# A small helical binder and a DUF4440 domain: which side chains suit the surface?

The target is a DUF4440 domain-containing protein from a Rhodospirillaceae bacterium.

Target sequence: MTRRDELVTEVVDLLARYQQAIETGTRDEIQTMVHLPVGYITEDDVQMRERYPFDPVKLREVTGFHHGKSEYDVIAVDETKAHIQITATRMRADDSPIEYVSAFYILQKRDGTWKIAAFSGIRTEA

Starting binder, a 79-residue minibinder: MDVDEIAEKIEEILGKNKKGEKTFNELKDEILEVLKKYKDKVDKETIKRALYKVAGKAKNYITLDLFLLLIDIVIEELD

A model of the two together, with the target as the first chain:
């Protein structure tokens, strides 16, 4: 197993735990998986937030979000940073789709721990 | 004023922003401008519920993640 393969495994594991926390966890749980401040690339700026910005419990309540299907592509990784392309579908319990997203995540490893530092999402069509 | 009335006003702003003609900050500022009219008349939880109700119905003007970010900022700025 190459060093790259080991790093890929580490970052994919973080992303899987992040997805699980979005599906069944709390804002506080997700916040342990992001670096603070965390960055969001919008249409016209970069918003740096001192806490993770939304409540996944409320999201599930109002949208019917139940689970997601995500594919990860590790575009680049080294000992300290990772660039991850994600293709995702958000679904209700009956597998009807809520949203299709193409996302780019930037991860950083600090003090031996990988966390998400920034998000950039673009809505896509099925 | 109730959750449904506030949600309708927010939906009007979003309905006018077809295919992202307004930027994230332009939408945020318009939503804030409307919500400031109710700040002293309606509790913050009612406003939050209205914003989340719109998120549950939003029809693809921006990503859900960006709209939830917008909600977080708006609620913070209403203080």
């Amino acid at each position: 197993m190459t060093r790259r393969d080991e790093l890929v495994t580490e970052v994919v594991d973080l992303l899987a735990r992040y997805q699980q926390a979005i599906e069944t966890g709390t804002r506080d749980e997700i916040q342990t998986m992001v670096h603070l401040p965390v960055g969001y690339i919008t249409e016209d700026d970069v918003q740096m937030r001192e806490r993770y910005p939304f409540d996944p419990v409320k999201l599930r309540e109002v949208t019917g979000f139940h689970h997601g299907k995500s594919e990860y592509d590790v575009i680049a990784v080294d000992e300290t940073k990772a660039h991850i392309q994600i293709t995702a579908t958000r679904m209700r319990a009956d597998d009807s789709p809520i949203e299709y997203v193409s996302a780019f995540y930037i991860l950083q490893k600090r003090d031996g721990t990988w966390k998400i530092a920034a998000f950039s999402g673009i809505r896509t069509e099925a | 004023m109730d959750v449904d009335e506030i949600a309708e006003k927010i939906e009007e702003i979003l309905g006018k922003n077809k295919k992202g003609e307004k930027t994230f900050n332009e939408l945020k500022d318009e939503i804030l401008e409307v919500l400031k009219k109710y700040k002293d008349k309606v509790d913050k939880e009612t406003i939050k519920r209205a914003l989340y109700k719109v998120a549950g119905k939003a029809k693809n003007y921006i990503t859900l993640d960006l709209f939830l970010l917008l909600i977080d900022i708006v609620i913070e700025e209403l203080d």

Every structure and every binding result discussed here was computed by a model; none was measured in a laboratory.

## 1. Phe24, Tyr52, Leu64 and Leu66

Does putting tyrosine in place of Phe24, proline in place of Tyr52, tyrosine in place of Leu64 and phenylalanine in place of Leu66 compromise binding relative to the working design?

Prediction: Yes, severely. The working design stays as it was.

In the binder, Phe24 lies on helix 2 against the target's Thr42 and Gln47. Tyr52, on helix 3, covers Lys58 and Val62. On helix 4, Leu64 rests on Leu59 and Leu66 on Thr42. The model finds no dependable pose for the variant, so no new contacts can be read. Proline is a poor fit inside a helix, which may contribute, but four replacements came together and none can be singled out.

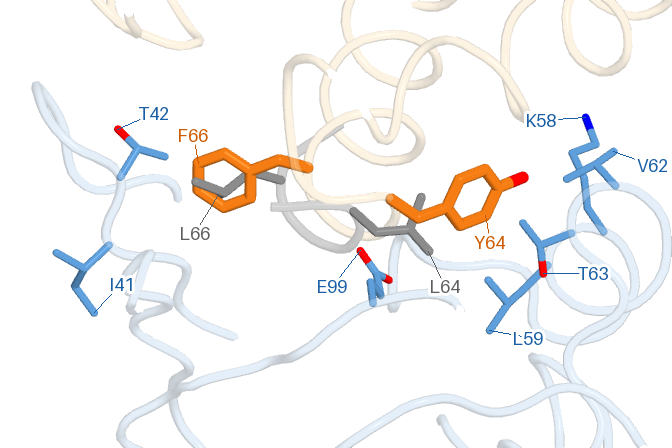
Close-up of tyrosine in place of Leu64 and phenylalanine in place of Leu66, old side chains gray, new ones orange, and target residues blue, including Thr42, Leu59 and Glu99. Throughout, dashed lines are the polar contacts of just the one model drawn; the description keeps to bonds found in a majority of the models.

## 2. Thr63, Leu64, Leu66 and Leu69

True or false: with serine in place of Thr63, valine in place of Leu64, arginine in place of Leu66 and asparagine in place of Leu69, the binder no longer binds the target as well as the working design.

Prediction: True; it binds less well, and the working design is kept.

Binder Leu69 sits on helix 4 in a pocket lined by the target's Tyr40, Gln47, Arg49 and Pro53. Asparagine keeps only Tyr40 as a packing partner, adding hydrogen bonds to Tyr40 and to the backbone of Pro53. Arg66 pairs with Glu43 but comes near Arg123, another positive charge. Ser63 loses the packing on Ile122 and Arg123, while Val64 moves from Leu59 to Thr63. The whole pose shifts. Trading greasy contact for polar contact probably costs something here, though the blame is shared.

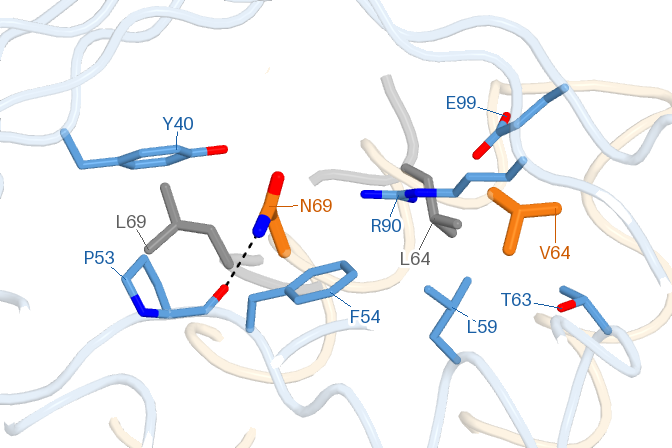
Close-up of asparagine in place of Leu69 and valine in place of Leu64, with target residues including Tyr40, Pro53, Leu59 and Glu99.

## 3. Lys59 to tryptophan

Is the variant with tryptophan in place of Lys59 better, worse, or the same as the working design for binding the target?

Prediction: About the same, so the working design does not change.

Lys59, on the binder's helix 3, only grazes the target's Arg123. Tryptophan finds more to do: it lies against Ile98 and Glu99, and its backbone hydrogen-bonds to Arg123. Why no expected gain? The contacts do not say. They show only that a large aromatic ring can be accommodated here.

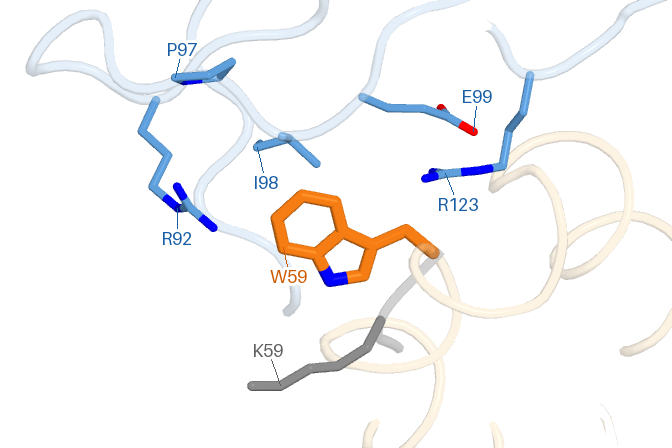
Close-up of tryptophan in place of Lys59, the old binder laid onto the new pose, with target residues including Ile98, Glu99 and Arg123.

## 4. Leu69 to aspartate

What does aspartate in place of Leu69 do to the interaction with the target?

Prediction: It loosens the interaction drastically. The working design stands.

This time the position is tested alone. Leucine fills the space between the target's Tyr40, Gln47, Arg49 and Pro53; with aspartate, the model no longer settles on a trustworthy pose. Arg49 might seem a welcome partner for a negative charge, yet that is evidently not enough in the model. A likely reason is that a short, charged side chain cannot replace leucine's greasy packing.

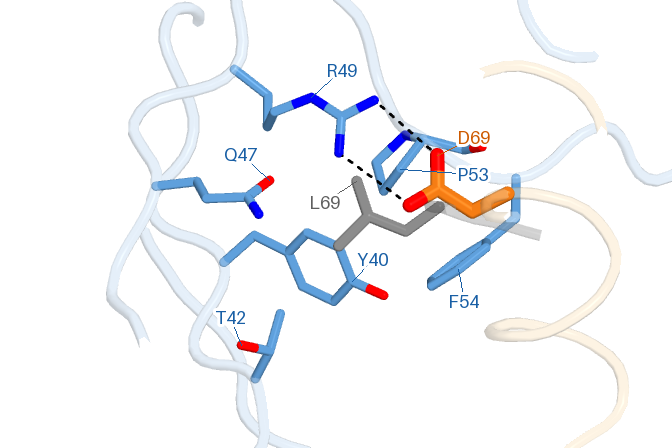
Close-up of aspartate in place of Leu69, with target residues including Tyr40, Gln47, Arg49 and Pro53.

## 5. Lys59 to arginine

Does arginine in place of Lys59 impair binding of this binder to the target?

Prediction: No; binding is left about where it was, and the working design is retained.

Arg59 packs on the target's Ile98 and Glu99, and its side chain hydrogen-bonds to the backbone of Ile98. It also comes close to Arg92, which carries the same charge. Elsewhere, binder Lys48 gains a salt bridge with Asp55. The new contacts and the like-charge clash may offset each other, an inference that leaves helix 3 looking tolerant at this point.

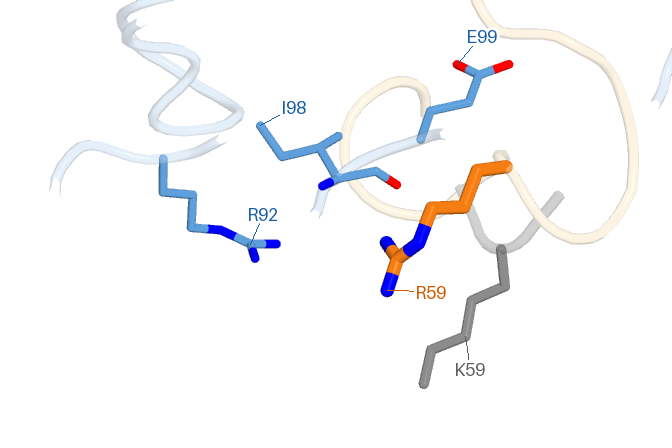
Close-up of arginine in place of Lys59, the old binder laid onto the new pose, with target residues Arg92, Ile98 and Glu99.

## 6. Arg49, Leu64, Leu66 and Asp72

Is it bad news for binding to put tryptophan in place of the binder's Arg49, glutamate in place of Leu64, methionine in place of Leu66 and leucine in place of Asp72?

Prediction: Yes, very bad news. The working design carries on.

Binder Arg49 merely brushes the target's Lys58, but Asp72 on helix 4 forms salt bridges with the target's Arg49 and Arg51 and leans on Pro53. Leucine has no charge to offer those arginines. Glutamate also brings a charge to position 64, where leucine had packed on Leu59. The model gives no reliable pose, so these are plausible contributors rather than a verdict on any one replacement.

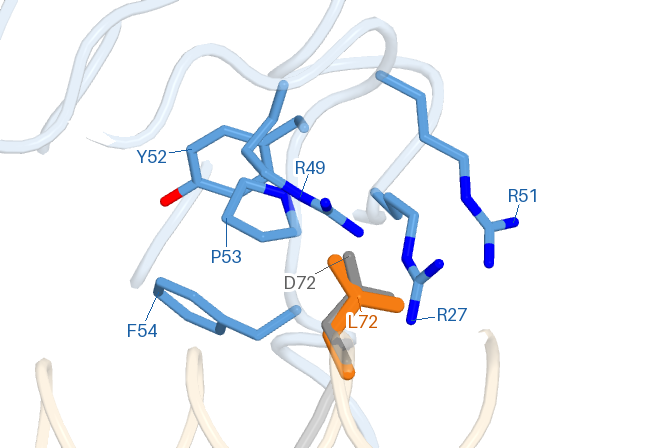
Close-up of leucine in place of Asp72, the variant laid onto the earlier design's pose, with target residues including Arg49, Arg51 and Pro53.

## 7. Leu69 to phenylalanine

Does phenylalanine in place of Leu69 compromise binding relative to the working design?

Prediction: Yes, by a large margin; the working design is unchanged.

Phenylalanine is greasy too, and it keeps all four of leucine's partners: Tyr40, Gln47, Arg49 and Pro53. So what is lost? Around it, Phe24 leaves Gln47, Leu66 leaves Thr42, and Leu64 exchanges Leu59 for Thr63, while Asp72 gains a salt bridge with the target's Arg27. The larger ring may disturb its neighbors, but these contacts only partly account for so large a predicted drop.

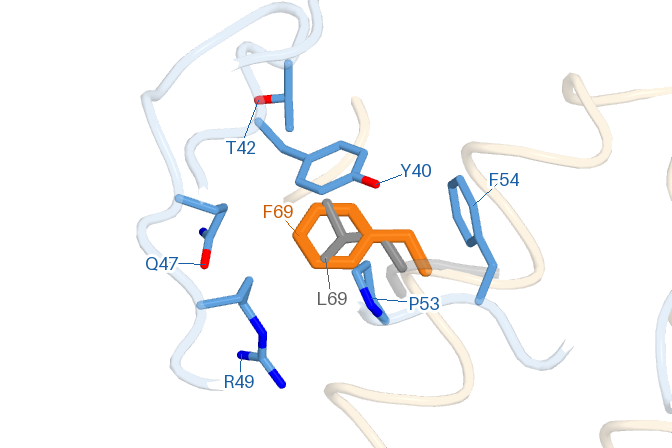
Close-up of phenylalanine in place of Leu69, with target residues including Tyr40, Gln47, Arg49 and Pro53.

## 8. Leu66 to phenylalanine

True or false: with phenylalanine in place of Leu66, the binder no longer binds the target as well as the working design.

Prediction: False; it binds about as well. The working design still stays in place.

On helix 4, Leu66 packs on the target's Thr42. Phenylalanine does the same and reaches Glu43 as well. Nearby, Thr23 gains packing on Glu43 and Leu64 gains packing on Thr63. The ring seems to be tolerated because the original contact survives, but the extra contacts bring no computed benefit.

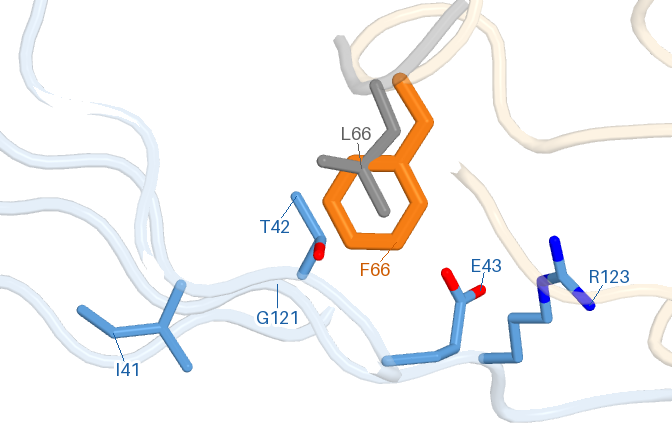
Close-up of phenylalanine in place of Leu66, with target residues including Thr42, Glu43 and Arg123.

## 9. Phe24, Asp65, Leu69 and Glu76

Is the variant with tyrosine in place of Phe24, threonine in place of Asp65, aspartate in place of Leu69 and histidine in place of Glu76 better, worse, or the same as the working design for binding the target?

Prediction: Much worse, and the working design is kept.

Two salt bridges are at stake on helix 4: Asp65 with the target's Arg90, and Glu76 with its Arg49. Threonine cannot form the first. Aspartate at position 69 was already enough to cost the model its pose when tried alone, and no convincing pose appears here either. That makes it a strong suspect, without clearing the other three.

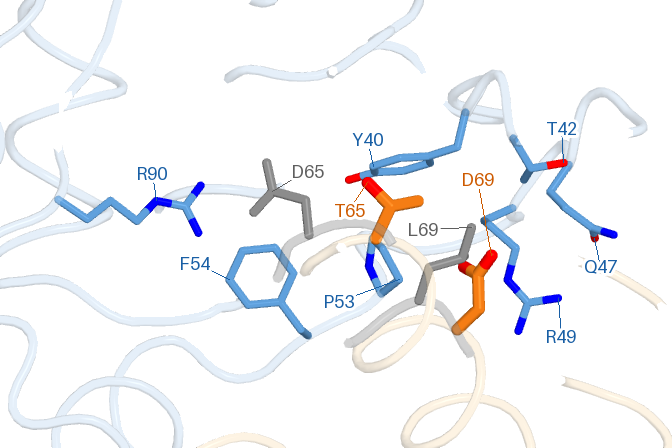
Close-up of aspartate in place of Leu69 and threonine in place of Asp65, the variant laid onto the earlier design's pose, with target residues including Tyr40, Arg49, Pro53 and Arg90.

## 10. Tyr52, Leu64 and Leu69

What do histidine in place of Tyr52, valine in place of Leu64 and tyrosine in place of Leu69 do to the interaction with the target?

Prediction: They loosen it greatly. The working design is not replaced.

Look at what survives: His52 still packs on the target's Lys58 and Val62, Val64 still reaches Leu59, and Tyr69 keeps leucine's four partners while adding hydrogen bonds to Gln47 and Arg49. The losses lie nearby, where Phe24 leaves Gln47, Asn25 loses its hydrogen bond to Asp45, and Leu68 leaves Phe54. A bulky ring at 69 may again be unwelcome, but the listed contacts do not settle it.

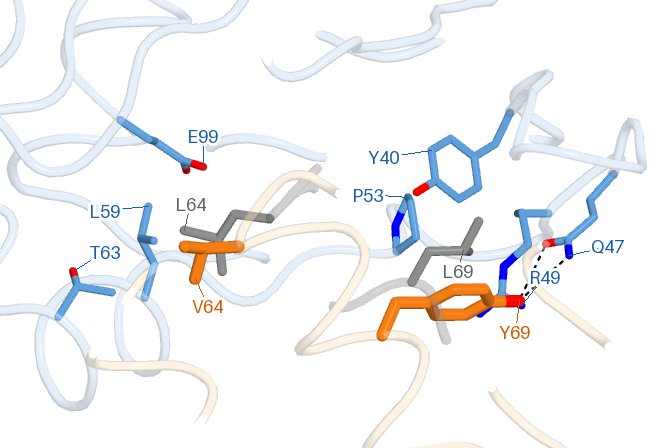
Close-up of tyrosine in place of Leu69 and valine in place of Leu64, with target residues including Tyr40, Gln47, Arg49 and Leu59.

## 11. Leu68 to serine

Does serine in place of Leu68 impair binding of this binder to the target?

Prediction: No, it improves binding. This variant becomes the working design.

Leu68, on helix 4, packs on the target's Phe54 and Leu59. Serine, smaller and polar, keeps Phe54 and gives up Leu59. Fewer contacts, yet a better predicted result: the contacts do not explain it. What can be said is that leucine's full bulk is not needed at this position.

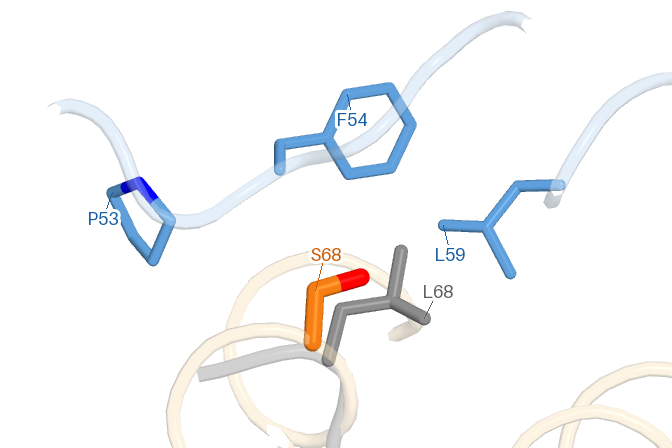
Close-up of serine in place of Leu68, with target residues Pro53, Phe54 and Leu59.

## 12. Thr23, Glu26, Lys59 and Asn60

Is it bad news for binding to put glycine in place of Thr23, proline in place of Glu26, valine in place of Lys59 and lysine in place of Asn60?

Prediction: No, good news: binding rises, and this variant is the new working design.

Gly23 gives up threonine's hydrogen bond to the target's Asp44, but the backbones of Phe24 and Asn25 now bond to that residue. Pro26 sits close to Asp44, much as glutamate did. Val59 packs on Glu99 and removes a positive charge from near Arg92, while the backbone of Lys60 bonds to Arg123. Easing that repulsion may help, although tryptophan at 59 also removed the charge without a gain. The credit belongs to the set.

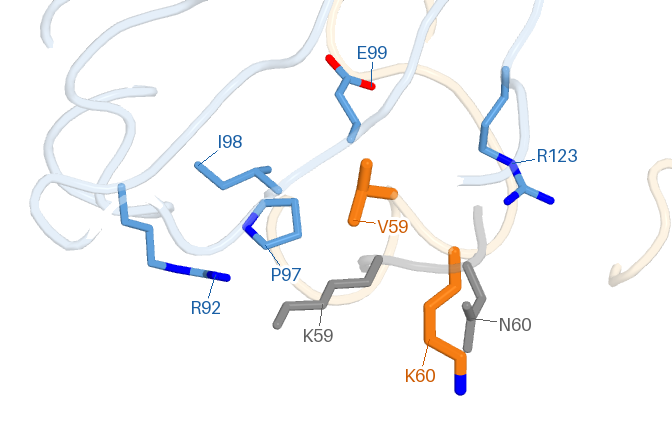
Close-up of valine in place of Lys59 and lysine in place of Asn60, with target residues including Arg92, Glu99 and Arg123.

## 13. Glu11, Ala55 and Asp79

Does histidine in place of Glu11, leucine in place of Ala55 and glutamine in place of Asp79 compromise binding relative to the working design?

Prediction: No, it roughly matches it. The working design remains.

Positions 11 and 79 have no steady contact with the target before or after. Ala55, on helix 3, is different: alanine just grazes the target's helix, whereas leucine packs on Leu59 and Val62. Meanwhile Tyr52 lets go of Leu59 and Leu64 takes it up. The larger greasy side chain appears to fit, with no modelled advantage in this company.

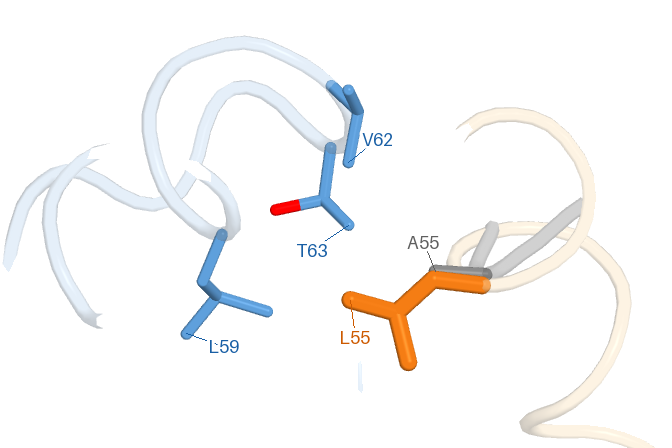
Close-up of leucine in place of Ala55, with target residues Leu59, Val62 and Thr63.

## 14. Gly23, Ala55, Lys60 and Tyr61

True or false: with serine in place of Gly23, histidine in place of Ala55, glycine in place of Lys60 and glutamine in place of Tyr61, the binder no longer binds the target as well as the working design.

Prediction: True, it binds less well. The working design holds its place.

Ser23 gains a hydrogen bond to the target's Asp44, but Asn25 loses one to the same residue. His55 makes only glancing contact, and Gly60 no longer touches the target, ending the backbone bond to Arg123. Glycine makes a helix more flexible, which may matter at 60, but the drop cannot be assigned to one replacement.

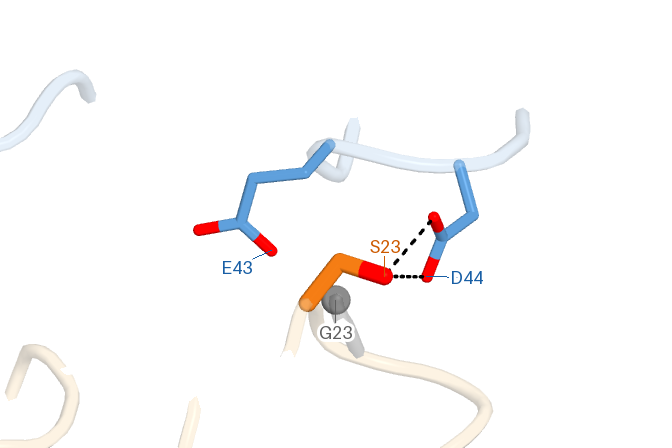
Close-up of serine in place of Gly23, with target residues Glu43 and Asp44.

## 15. Asp72 to tryptophan

Is the variant with tryptophan in place of Asp72 better, worse, or the same as the working design for binding the target?

Prediction: Far worse; the working design is untouched.

Here position 72 stands alone. Aspartate's salt bridges with the target's Arg49 and Arg51 need a negative charge, and tryptophan has none. It is also much larger. With it, the model cannot place the binder with confidence. The likeliest reading is that this arginine-rich patch wants a small acid.

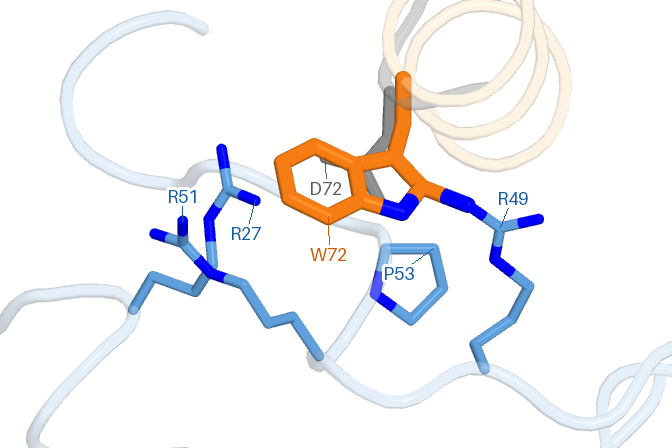
Close-up of tryptophan in place of Asp72, with target residues Arg27, Arg49, Arg51 and Pro53.

## 16. Ala55, Asp65, Leu66 and Leu69

What do glycine in place of Ala55, glutamine in place of Asp65, phenylalanine in place of Leu66 and alanine in place of Leu69 do to the interaction with the target?

Prediction: They loosen it badly, so the working design is kept.

Gln65 loses the salt bridge with Arg90, though it gains hydrogen bonds to the target's Tyr18, Tyr52 and Tyr105. Ala69 holds on to Tyr40 alone, losing Gln47, Arg49 and Pro53. Phe66 was neutral by itself in an earlier design. Too small a side chain at 69 and a missing charge at 65 are both reasonable suspects, and the variant does not separate them.

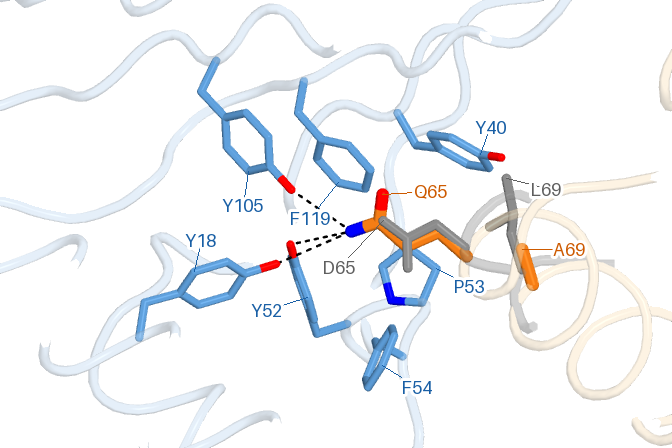
Close-up of glutamine in place of Asp65 and alanine in place of Leu69, with target residues including Tyr18, Tyr40, Tyr52 and Tyr105.

## 17. Gly20, Ala55 and Leu64

Does lysine in place of Gly20, leucine in place of Ala55 and serine in place of Leu64 impair binding of this binder to the target?

Prediction: No, it improves binding, and this variant becomes the working design.

Lys20 has no steady target contact. Leu55 again packs on Leu59 and Val62. Ser64 hydrogen-bonds to the target's Arg90 and Glu99, and its backbone keeps its own bond to Glu99. A small polar side chain may suit this charged pair. Leucine at 55 brought no gain in its earlier company, which points toward Ser64 without proving it.

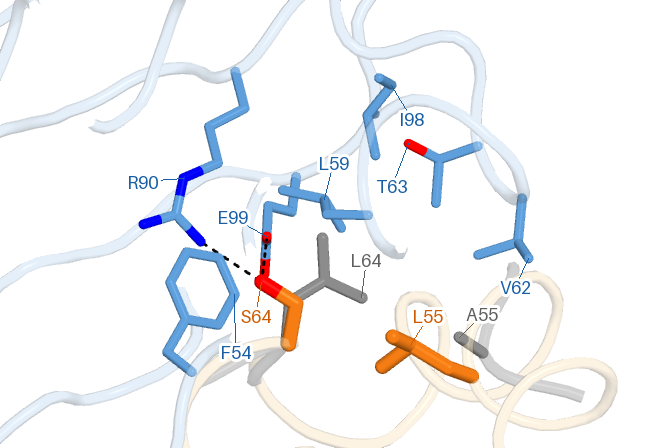
Close-up of serine in place of Leu64 and leucine in place of Ala55, with target residues including Leu59, Val62, Arg90 and Glu99.

## The best design, and what this target wants

The last variant is the overall best, predicted to bind far better than the starting design.

Final binder sequence: MDVDEIAEKIEEILGKNKKKEKGFNPLKDEILEVLKKYKDKVDKETIKRALYKVLGKAVKYITSDLFSLLIDIVIEELD

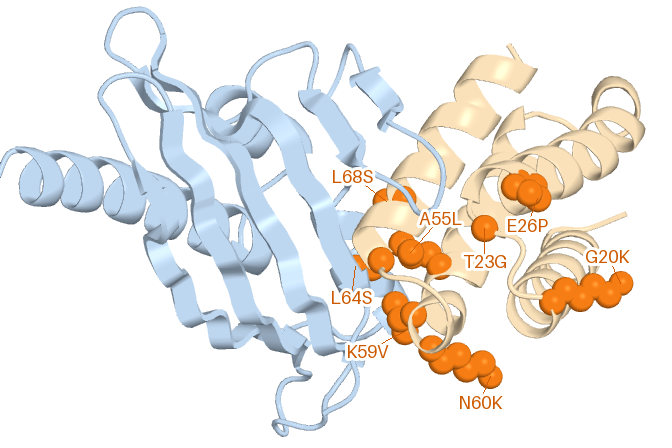
The whole final complex, target pale blue and binder pale orange, with the side chains that differ from the start shown as orange spheres.

What do the predictions favor? Above all, leucine at binder position 69, against the target's Tyr40, Gln47, Arg49 and Pro53. Aspartate and phenylalanine each fail there alone; asparagine, tyrosine and alanine appear only in losing sets.

Next, they favor acids facing the target's arginines. Asp72 meets Arg27, Arg49 and Arg51, and tryptophan alone undoes it. Asp65 with Arg90 and Glu76 with Arg49 look valuable too, but they were replaced only in company.

Small polar serine is favored at 68, and probably at 64 beside Arg90 and Glu99. At 55, leucine fits against Leu59 and Val62. Position 66 accepts leucine or phenylalanine near Thr42, while 59 tolerates several side chains, with valine part of a winning set. Near Asp44, Phe24 and Asn25 supply backbone bonds, and glycine at 23 is compatible with them.

What should a designer avoid? Charge, or a change of size, at 69; loss of the acid at 72; and, more tentatively, proline at 52 within helix 3 and glycine at 60. Extra contacts alone are a poor guide: several variants gained them without any predicted benefit.